Designing a minibinder against a GYD domain-containing protein

Our starting design was a helical minibinder of 85 residues, modelled lying against a helix and a neighbouring strand of a GYD domain-containing protein from Actinomycetes. Every structure and binding outcome here came from computation, and nothing was measured.

The target sequence: MAHYLIEVGYTPQSWSSQIDRPASPIDRISPSLAACGGTLQSLYYAFGEVDVVGVIDFPTPEDAAAFALAIGSSGALRLFRTTPLMSVDQGLESLRRAGEIRRHYAPPLTVSVVDQPARS

The starting binder: SSEAFLNVAQMFEEAQEKLSSEGNEEEAVKILYEILDELEAMRKNGEISDKYLDIIIDALEKLLEQYPDNKDLKEVLEQAKALKN

Computed backbone of the complex, before any changes:
């Protein structure tokens, strides 16, 4: 299972319809979520640059993609964005690895130019 | 690979966002044609099944319902359907 940040923006028409008949977005996505093997960790209204933010776990990247295409292509959304996430531990390991790799890398920017012209 | 299909979905997400904002239609169309190029490459390599191609075609059809006068989106949809043959 991997973690995905989901961000949603509704059209003004969708908001108008939702105000007329309020309903939980969790109930709306539950059948599609189950079909993709997804597990909802959290979902919040944001009322800012995006309108809904959540974290969903999917078994594979294909499941996340199928969910995004199925839900994001509805006429109610101006934006649907899917971002694979790392845990803090995974991020820290990546930084530690970057530090190790950097010590072994000689950038190919100036070495051959500097070494050659110094000959008489 | 499993990451290639997710990349196409994220490209679709970007195109949809660009279509929803003023002044970005041309950029959105470029991304839509890039999606076609990726799908064609995946099809030639046997990396995408009809199942996943149908999911993308359905998404493009729904996007066209939102932007029914977009001629480039119509063209992209027709070419995506042609990849099934």
């Amino acid at each position: 299972m991997a973690h995905y940040l989901i961000e949603v923006g509704y059209t003004p028409q969708s908001w108008s319809s939702q105000i007329d008949r309020p309903a939980s977005p969790i109930d709306r996505i539950s059948p599609s979520l189950a079909a993709c093997g997804g597990t909802l960790q959290s979902l919040y209204y944001a009322f800012g640059e995006v309108d809904v933010v959540g974290v969903i776990d999917f078994p594979t990247p294909e499941d996340a993609a199928a969910f995004a295409l199925a839900i994001g292509s509805s006429g109610a959304l101006r934006l649907f964005r899917t971002t694979p996430l790392m845990s803090v531990d995974q991020g820290l390991e990546s930084l530690r690895r970057a530090g190790e790799i950097r010590r072994h890398y000689a950038p190919p920017l100036t070495v051959s130019v500097v070494d050659q012209p110094a000959r008489s | 690979s499993s990451e290639a299909f997710l990349n196409v979905a994220q490209m679709f997400e970007e195109a949809q966002e660009k279509l929803s904002s003023e002044g970005n239609e041309e950029e959105a169309v470029k991304i839509l044609y890039e999606i076609l190029d990726e799908l064609e490459a995946m099809r030639k390599n046997g990396e995408i099944s009809d199942k996943y191609l149908d999911i993308i075609i359905d998404a493009l059809e729904k996007l066209l319902e939102q932007y029914p006068d977009n001629k480039d989106l119509k063209e992209v949809l027709e070419q995506a359907k042609a990849l099934k043959n």

The binder's first helix ran along the site. Its F5, L6, A9 and F12 covered the target helix around A65, L69 and S73, while Q10, E13, E17 and S20 met the strand from R78 to T82. From the third helix, I55 and A59 also closed over the target's L69. Each trial was compared with the best design so far, which I will call the reference.

The first trial was Q79K, in the binder's fourth helix, where the glutamine had no steady contact with the target. In simulations of the complex, the variant was predicted to bind more favorably than the starting design. The lysine made no steady contact either, so the interface did not explain the gain. Q79K was carried forward.

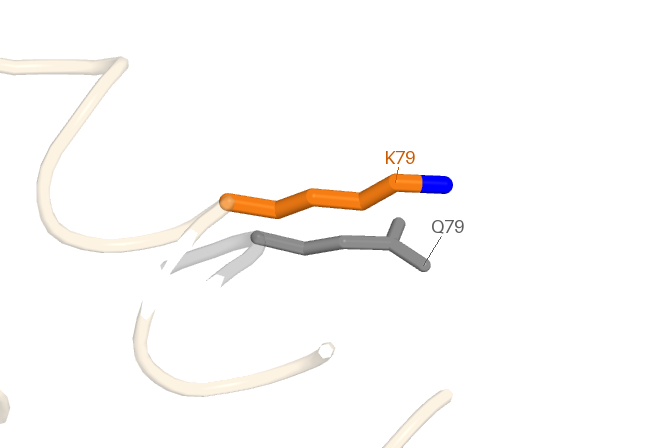
Q79K, with no target residue near enough to draw; in the close-ups the old side chain is gray, the new one orange and target residues blue. Dashes in these pictures mark polar contacts in a single prediction; the text follows the consensus of the predictions, so the two can differ.

Next came D54N, at a third-helix position that did not engage the target. Predicted affinity was essentially unaltered. The asparagine also stayed clear, so removing this charge seemed to matter little, and the reference stood.

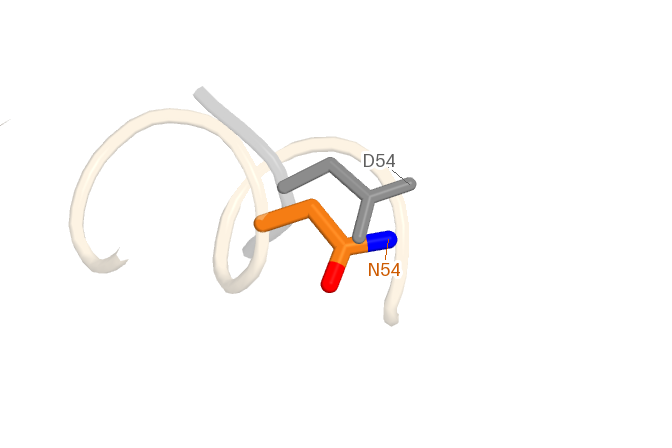
D54N, with no target residue close enough to be drawn.

S2G removed a serine that rested against the target's P61 and E62, at the start of the first helix. The binder ended up binding about as well as before in the model. The glycine hydrogen-bonded to E62 through its backbone, suggesting that the side chain was dispensable. The substitution was not kept.

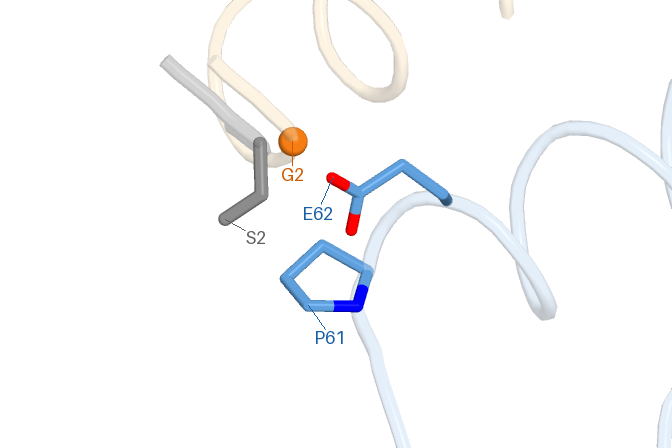
S2G beside the target's P61 and E62.

Q16K replaced a glutamine that hydrogen-bonded to the backbone of the target's G72. The predicted interaction was severely undermined. No reliable pose emerged, so there were no new contacts to read. A neutral amide may have suited the end of the target helix more readily than a longer, charged side chain, at least in this version of the binder.

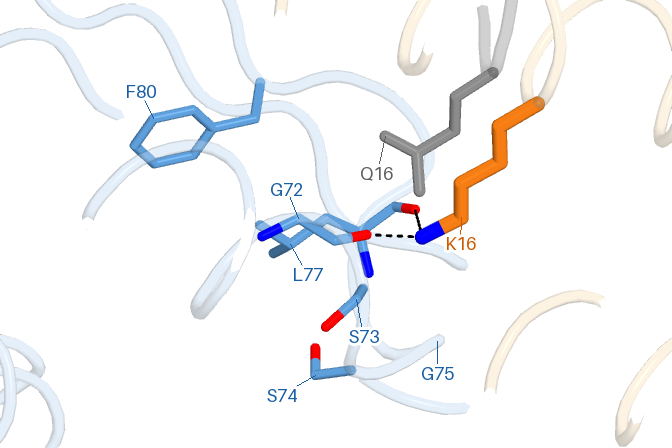
Q16K near the target's G72, S73, S74, G75, L77 and F80.

F12I changed the ring that lay over the target's L69 and S73. This binder was expected to bind far less avidly than the reference, and it could not be placed with confidence. Isoleucine is hydrophobic too, but it is shorter and branches near the backbone, so it probably could not cover the same surface.

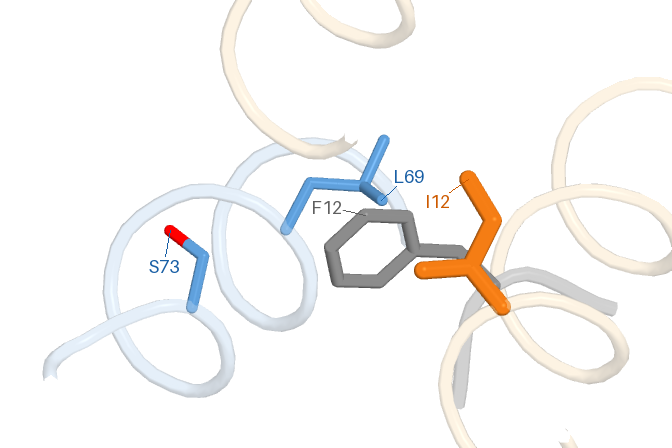
F12I with the target's L69 and S73.

E13S shortened a glutamate that packed along the target's F80, R81 and T82 and hydrogen-bonded to both the backbone and side chain of T82. Following this substitution, the target was predicted to be bound worse. The serine bonded to the F80 backbone but no longer reached T82, and the binder's S20 lost hold of R78. New contacts from the binder's L6 to A64 and from Q16 to the L77 backbone apparently did not compensate.

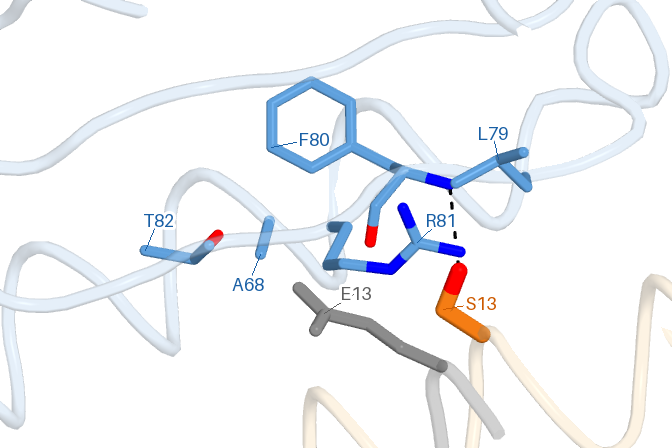
E13S with the target's A68 and the strand from L79 to T82.

S2G/Q16K/S21E combined the changes at the serine beside the target's P61 and E62 and the glutamine bonded to G72 with one at S21, which had no steady partner. In simulations, this variant was predicted to bind far less favorably than the reference, and its pose was uncertain. Q16K alone had done the same, making it the likely cause, although the trial could not separate the substitutions.

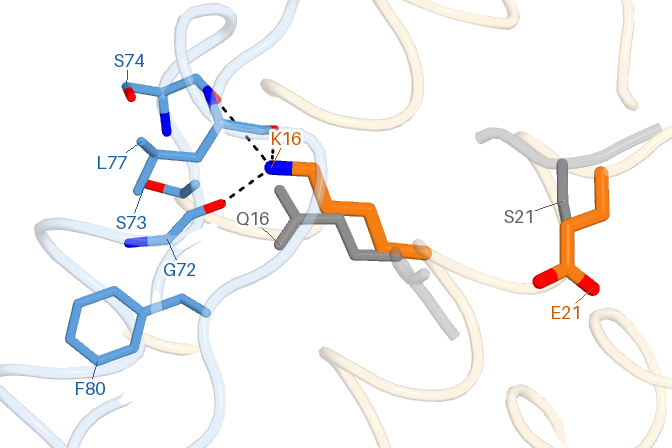
Q16K and S21E, with the target's G72, S73, S74, L77 and F80.

E13D returned to the glutamate that reached the target's T82, keeping its charge but removing a methylene. Predicted affinity was compromised. The aspartate lay against F80 and bonded to its backbone, while the T82 bonds and the binder's S20 contacts with R78 disappeared. Together with the serine result, this suggested that reach mattered and that charge alone was not enough.

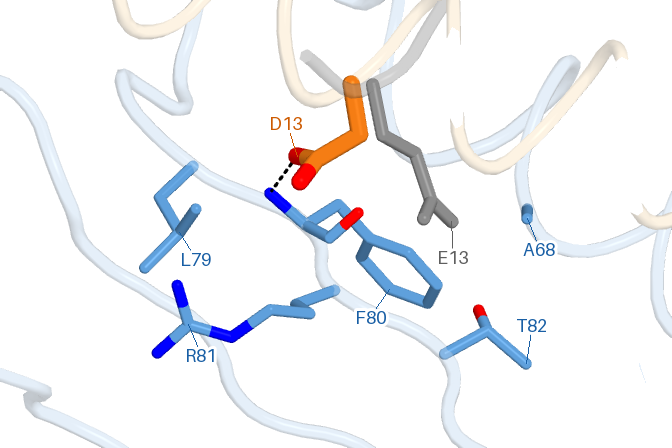
E13D with the target's A68, L79, F80, R81 and T82.

S2F put an aromatic ring in place of the small serine next to the target's P61 and E62. The binder ended up binding far worse in the model, with no dependable pose. Since glycine had been tolerated, the likeliest explanation was too little room for a bulky group.

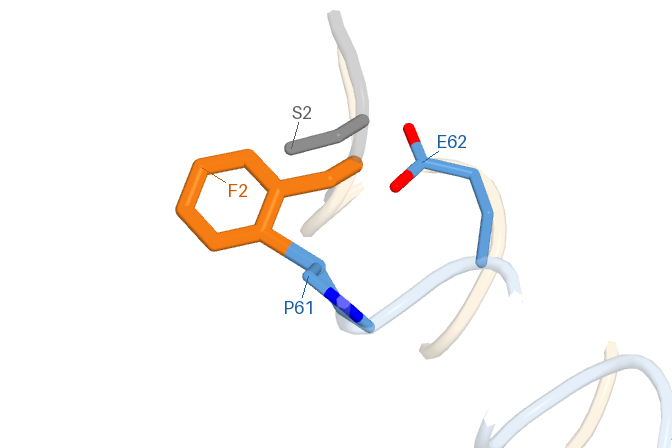
S2F next to the target's P61 and E62.

S2G/S21E/Y52N altered the serine at the target's P61 and E62, the unengaged S21, and a third-helix tyrosine that leaned on E62. The predicted interaction was greatly reinforced. N52 stayed against E62 and added a hydrogen bond to it, G2 only grazed the target, and E21 found no steady partner. The binder's E3 now touched P61, and L6 reached A64. Smaller side chains may have let this end settle closer, but no single substitution could be credited, and S2G alone had been neutral. All three entered the reference.

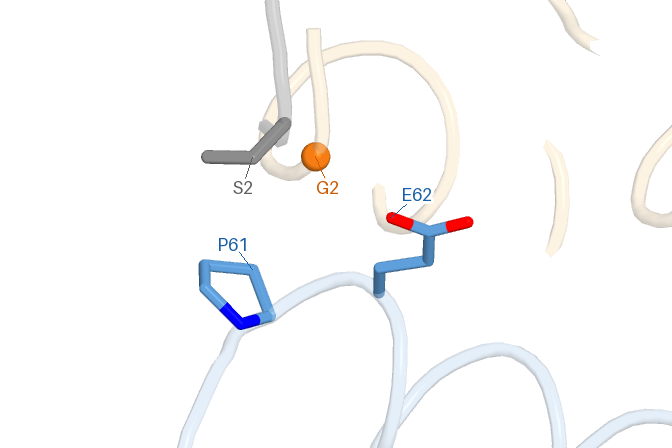
S2G, one of this trial's substitutions, with the target's P61 and E62.

F12E exchanged the ring over the target's L69 and S73 for an acid. This binder was expected to bind less avidly than the reference. The glutamate kept L69 but lost S73, and the binder's I56, which lay against L69 in the reference, came away. The binder's Q16 and Q66 gained bonds to the L77 backbone, evidently without making up the difference. Like isoleucine, glutamate probably lacked the broad nonpolar face this patch favored.

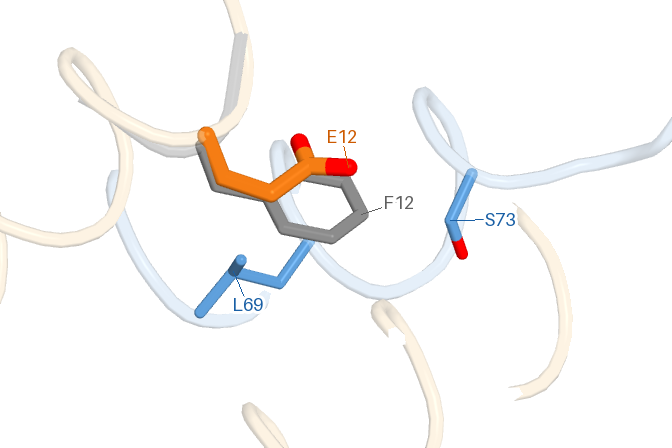
F12E over the target's L69 and S73.

Q16K was then tried in the updated reference, where the glutamine still bonded to the target's G72 backbone. The target was predicted to be bound far worse. The lysine bonded to the backbones of G72 and S74, and the binder's G2 and Q66 gained bonds to E62 and S73. However, the binder's E13 shifted toward G72, giving up R81 and its bonds to T82. The cost plausibly lay in disturbing that neighbour.

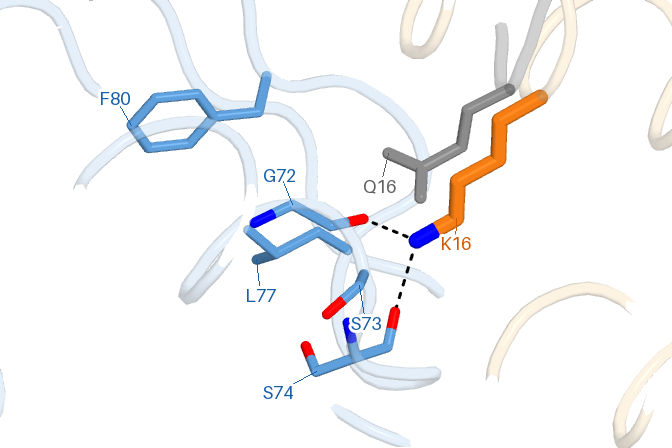
Q16K with the target's G72, S73, S74, L77 and F80.

S20V replaced a serine that touched the target's R78 and hydrogen-bonded to its backbone. In simulations, the variant was predicted to bind more favorably than the reference. Valine gave up the hydrogen bond but stayed against R78, and the binder's E21 now packed on that arginine and formed a salt bridge with it. An arginine offers a nonpolar stem and a charged tip, and the pair seemed to serve both. S20V was carried forward.

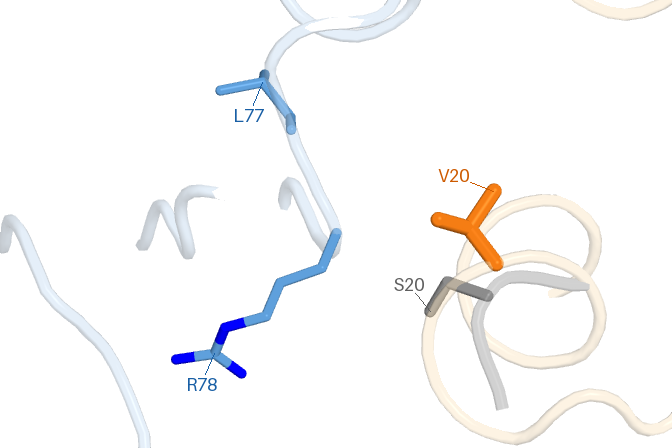
S20V beside the target's L77 and R78.

With valine in place, Q16K again replaced the glutamine bonded to the target's G72. Predicted affinity was about unaltered. The lysine bonded to the backbones of G72, S74 and L77, and this time the binder's E13 kept its contacts. Perhaps the new hold on R78 steadied the helix enough to accommodate lysine. The same substitution could thus fare very differently in different backgrounds. The reference kept glutamine.

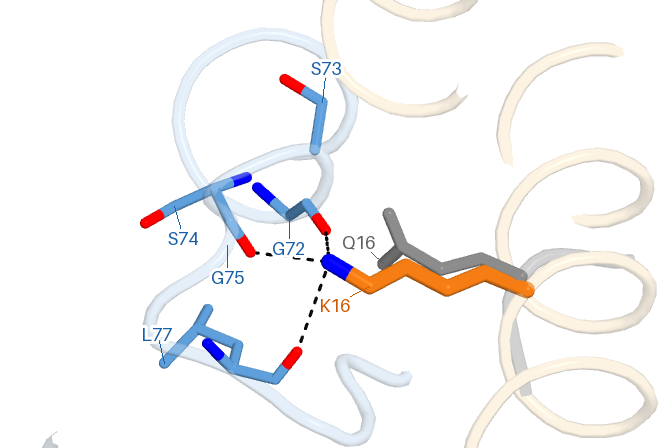
Q16K with the target's G72, S73, S74, G75 and L77.

E22D shortened a first-helix glutamate that had no steady target contact. The binder ended up binding about as well as before in the model. Aspartate kept the charge and likewise found no partner, which probably explained the indifference, and the reference was unchanged.

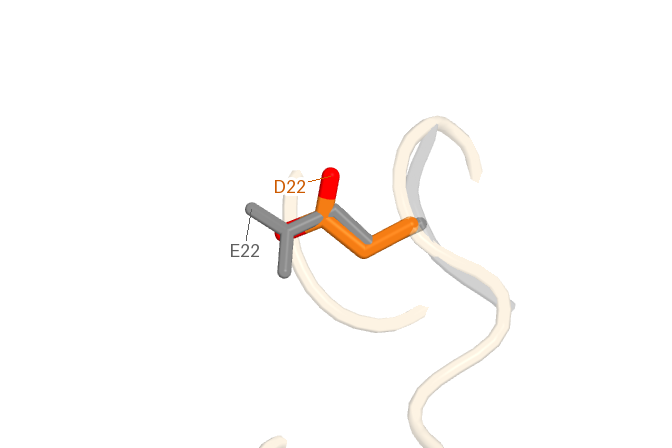
E22D, with no target residue within drawing range.

F5Y/E13G/V20I changed the ring on the target's E62, A65 and L69, the glutamate bonded to T82, and the valine on R78. The predicted interaction was undermined. Y5 and I20 kept their predecessors' partners, but G13 scarcely met F80 and lost R81 and T82. The binder's E21 no longer packed on R78, though Q16 gained a bond to the L77 backbone and E17 packed on R81. Earlier results at position 13 made the glycine the main suspect, but it was not tested alone.

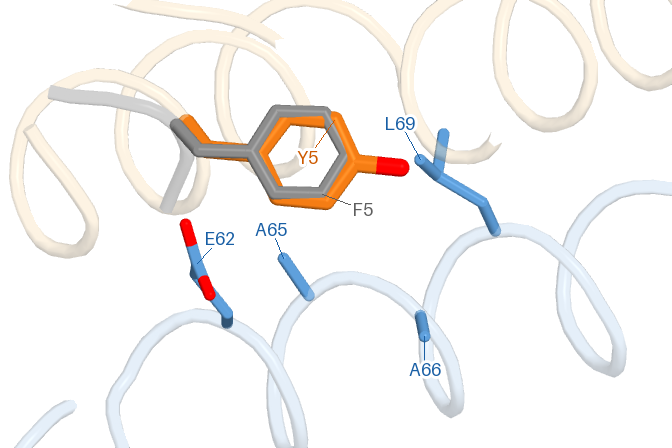
F5Y, one of this trial's substitutions, with the target's E62, A65, A66 and L69.

The best design overall was therefore S2G/S20V/S21E/Y52N/Q79K. It was predicted to bind far better than the start, with a confidently modelled interface, although the N52 contact with the target's E62 did not appear in that final model.

Its sequence: SGEAFLNVAQMFEEAQEKLVEEGNEEEAVKILYEILDELEAMRKNGEISDKNLDIIIDALEKLLEQYPDNKDLKEVLEKAKALKN

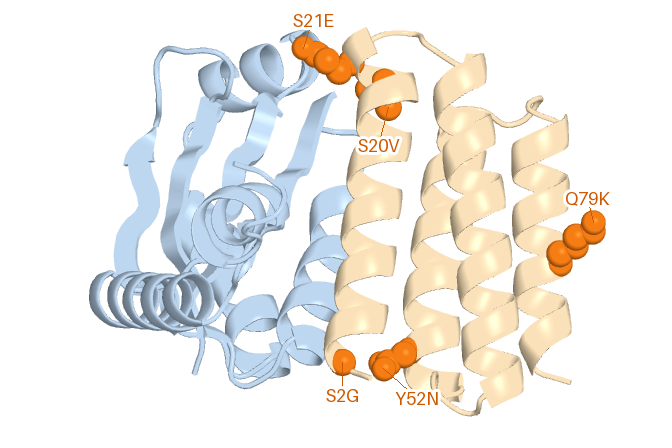
The final complex, with the target pale blue, the binder pale orange and side chains that differ from the start as orange spheres.

So what did this target want? The predictions favored nonpolar cover over its A65 and L69, supplied by the binder's F5, L6, A9, F12, I55, I56 and A59, though among these only F12 was tested alone. They favored an aromatic ring at that position over isoleucine or an acid. Along the target strand, they favored a full-length glutamate at binder position 13 to reach T82, and valine at 20 beside glutamate at 21 to engage R78. Q10 on the T82 backbone and the salt bridge from E17 to R81 were also present, but untested.

Near the target's P61 and E62, the predictions favored a small residue at binder position 2, with asparagine at 52 supported only as part of a combination. Glutamine was the safer choice at 16, since lysine was at best neutral. What they argued against was bulk at 2, losing the ring at 12, and shortening 13, even with its charge preserved.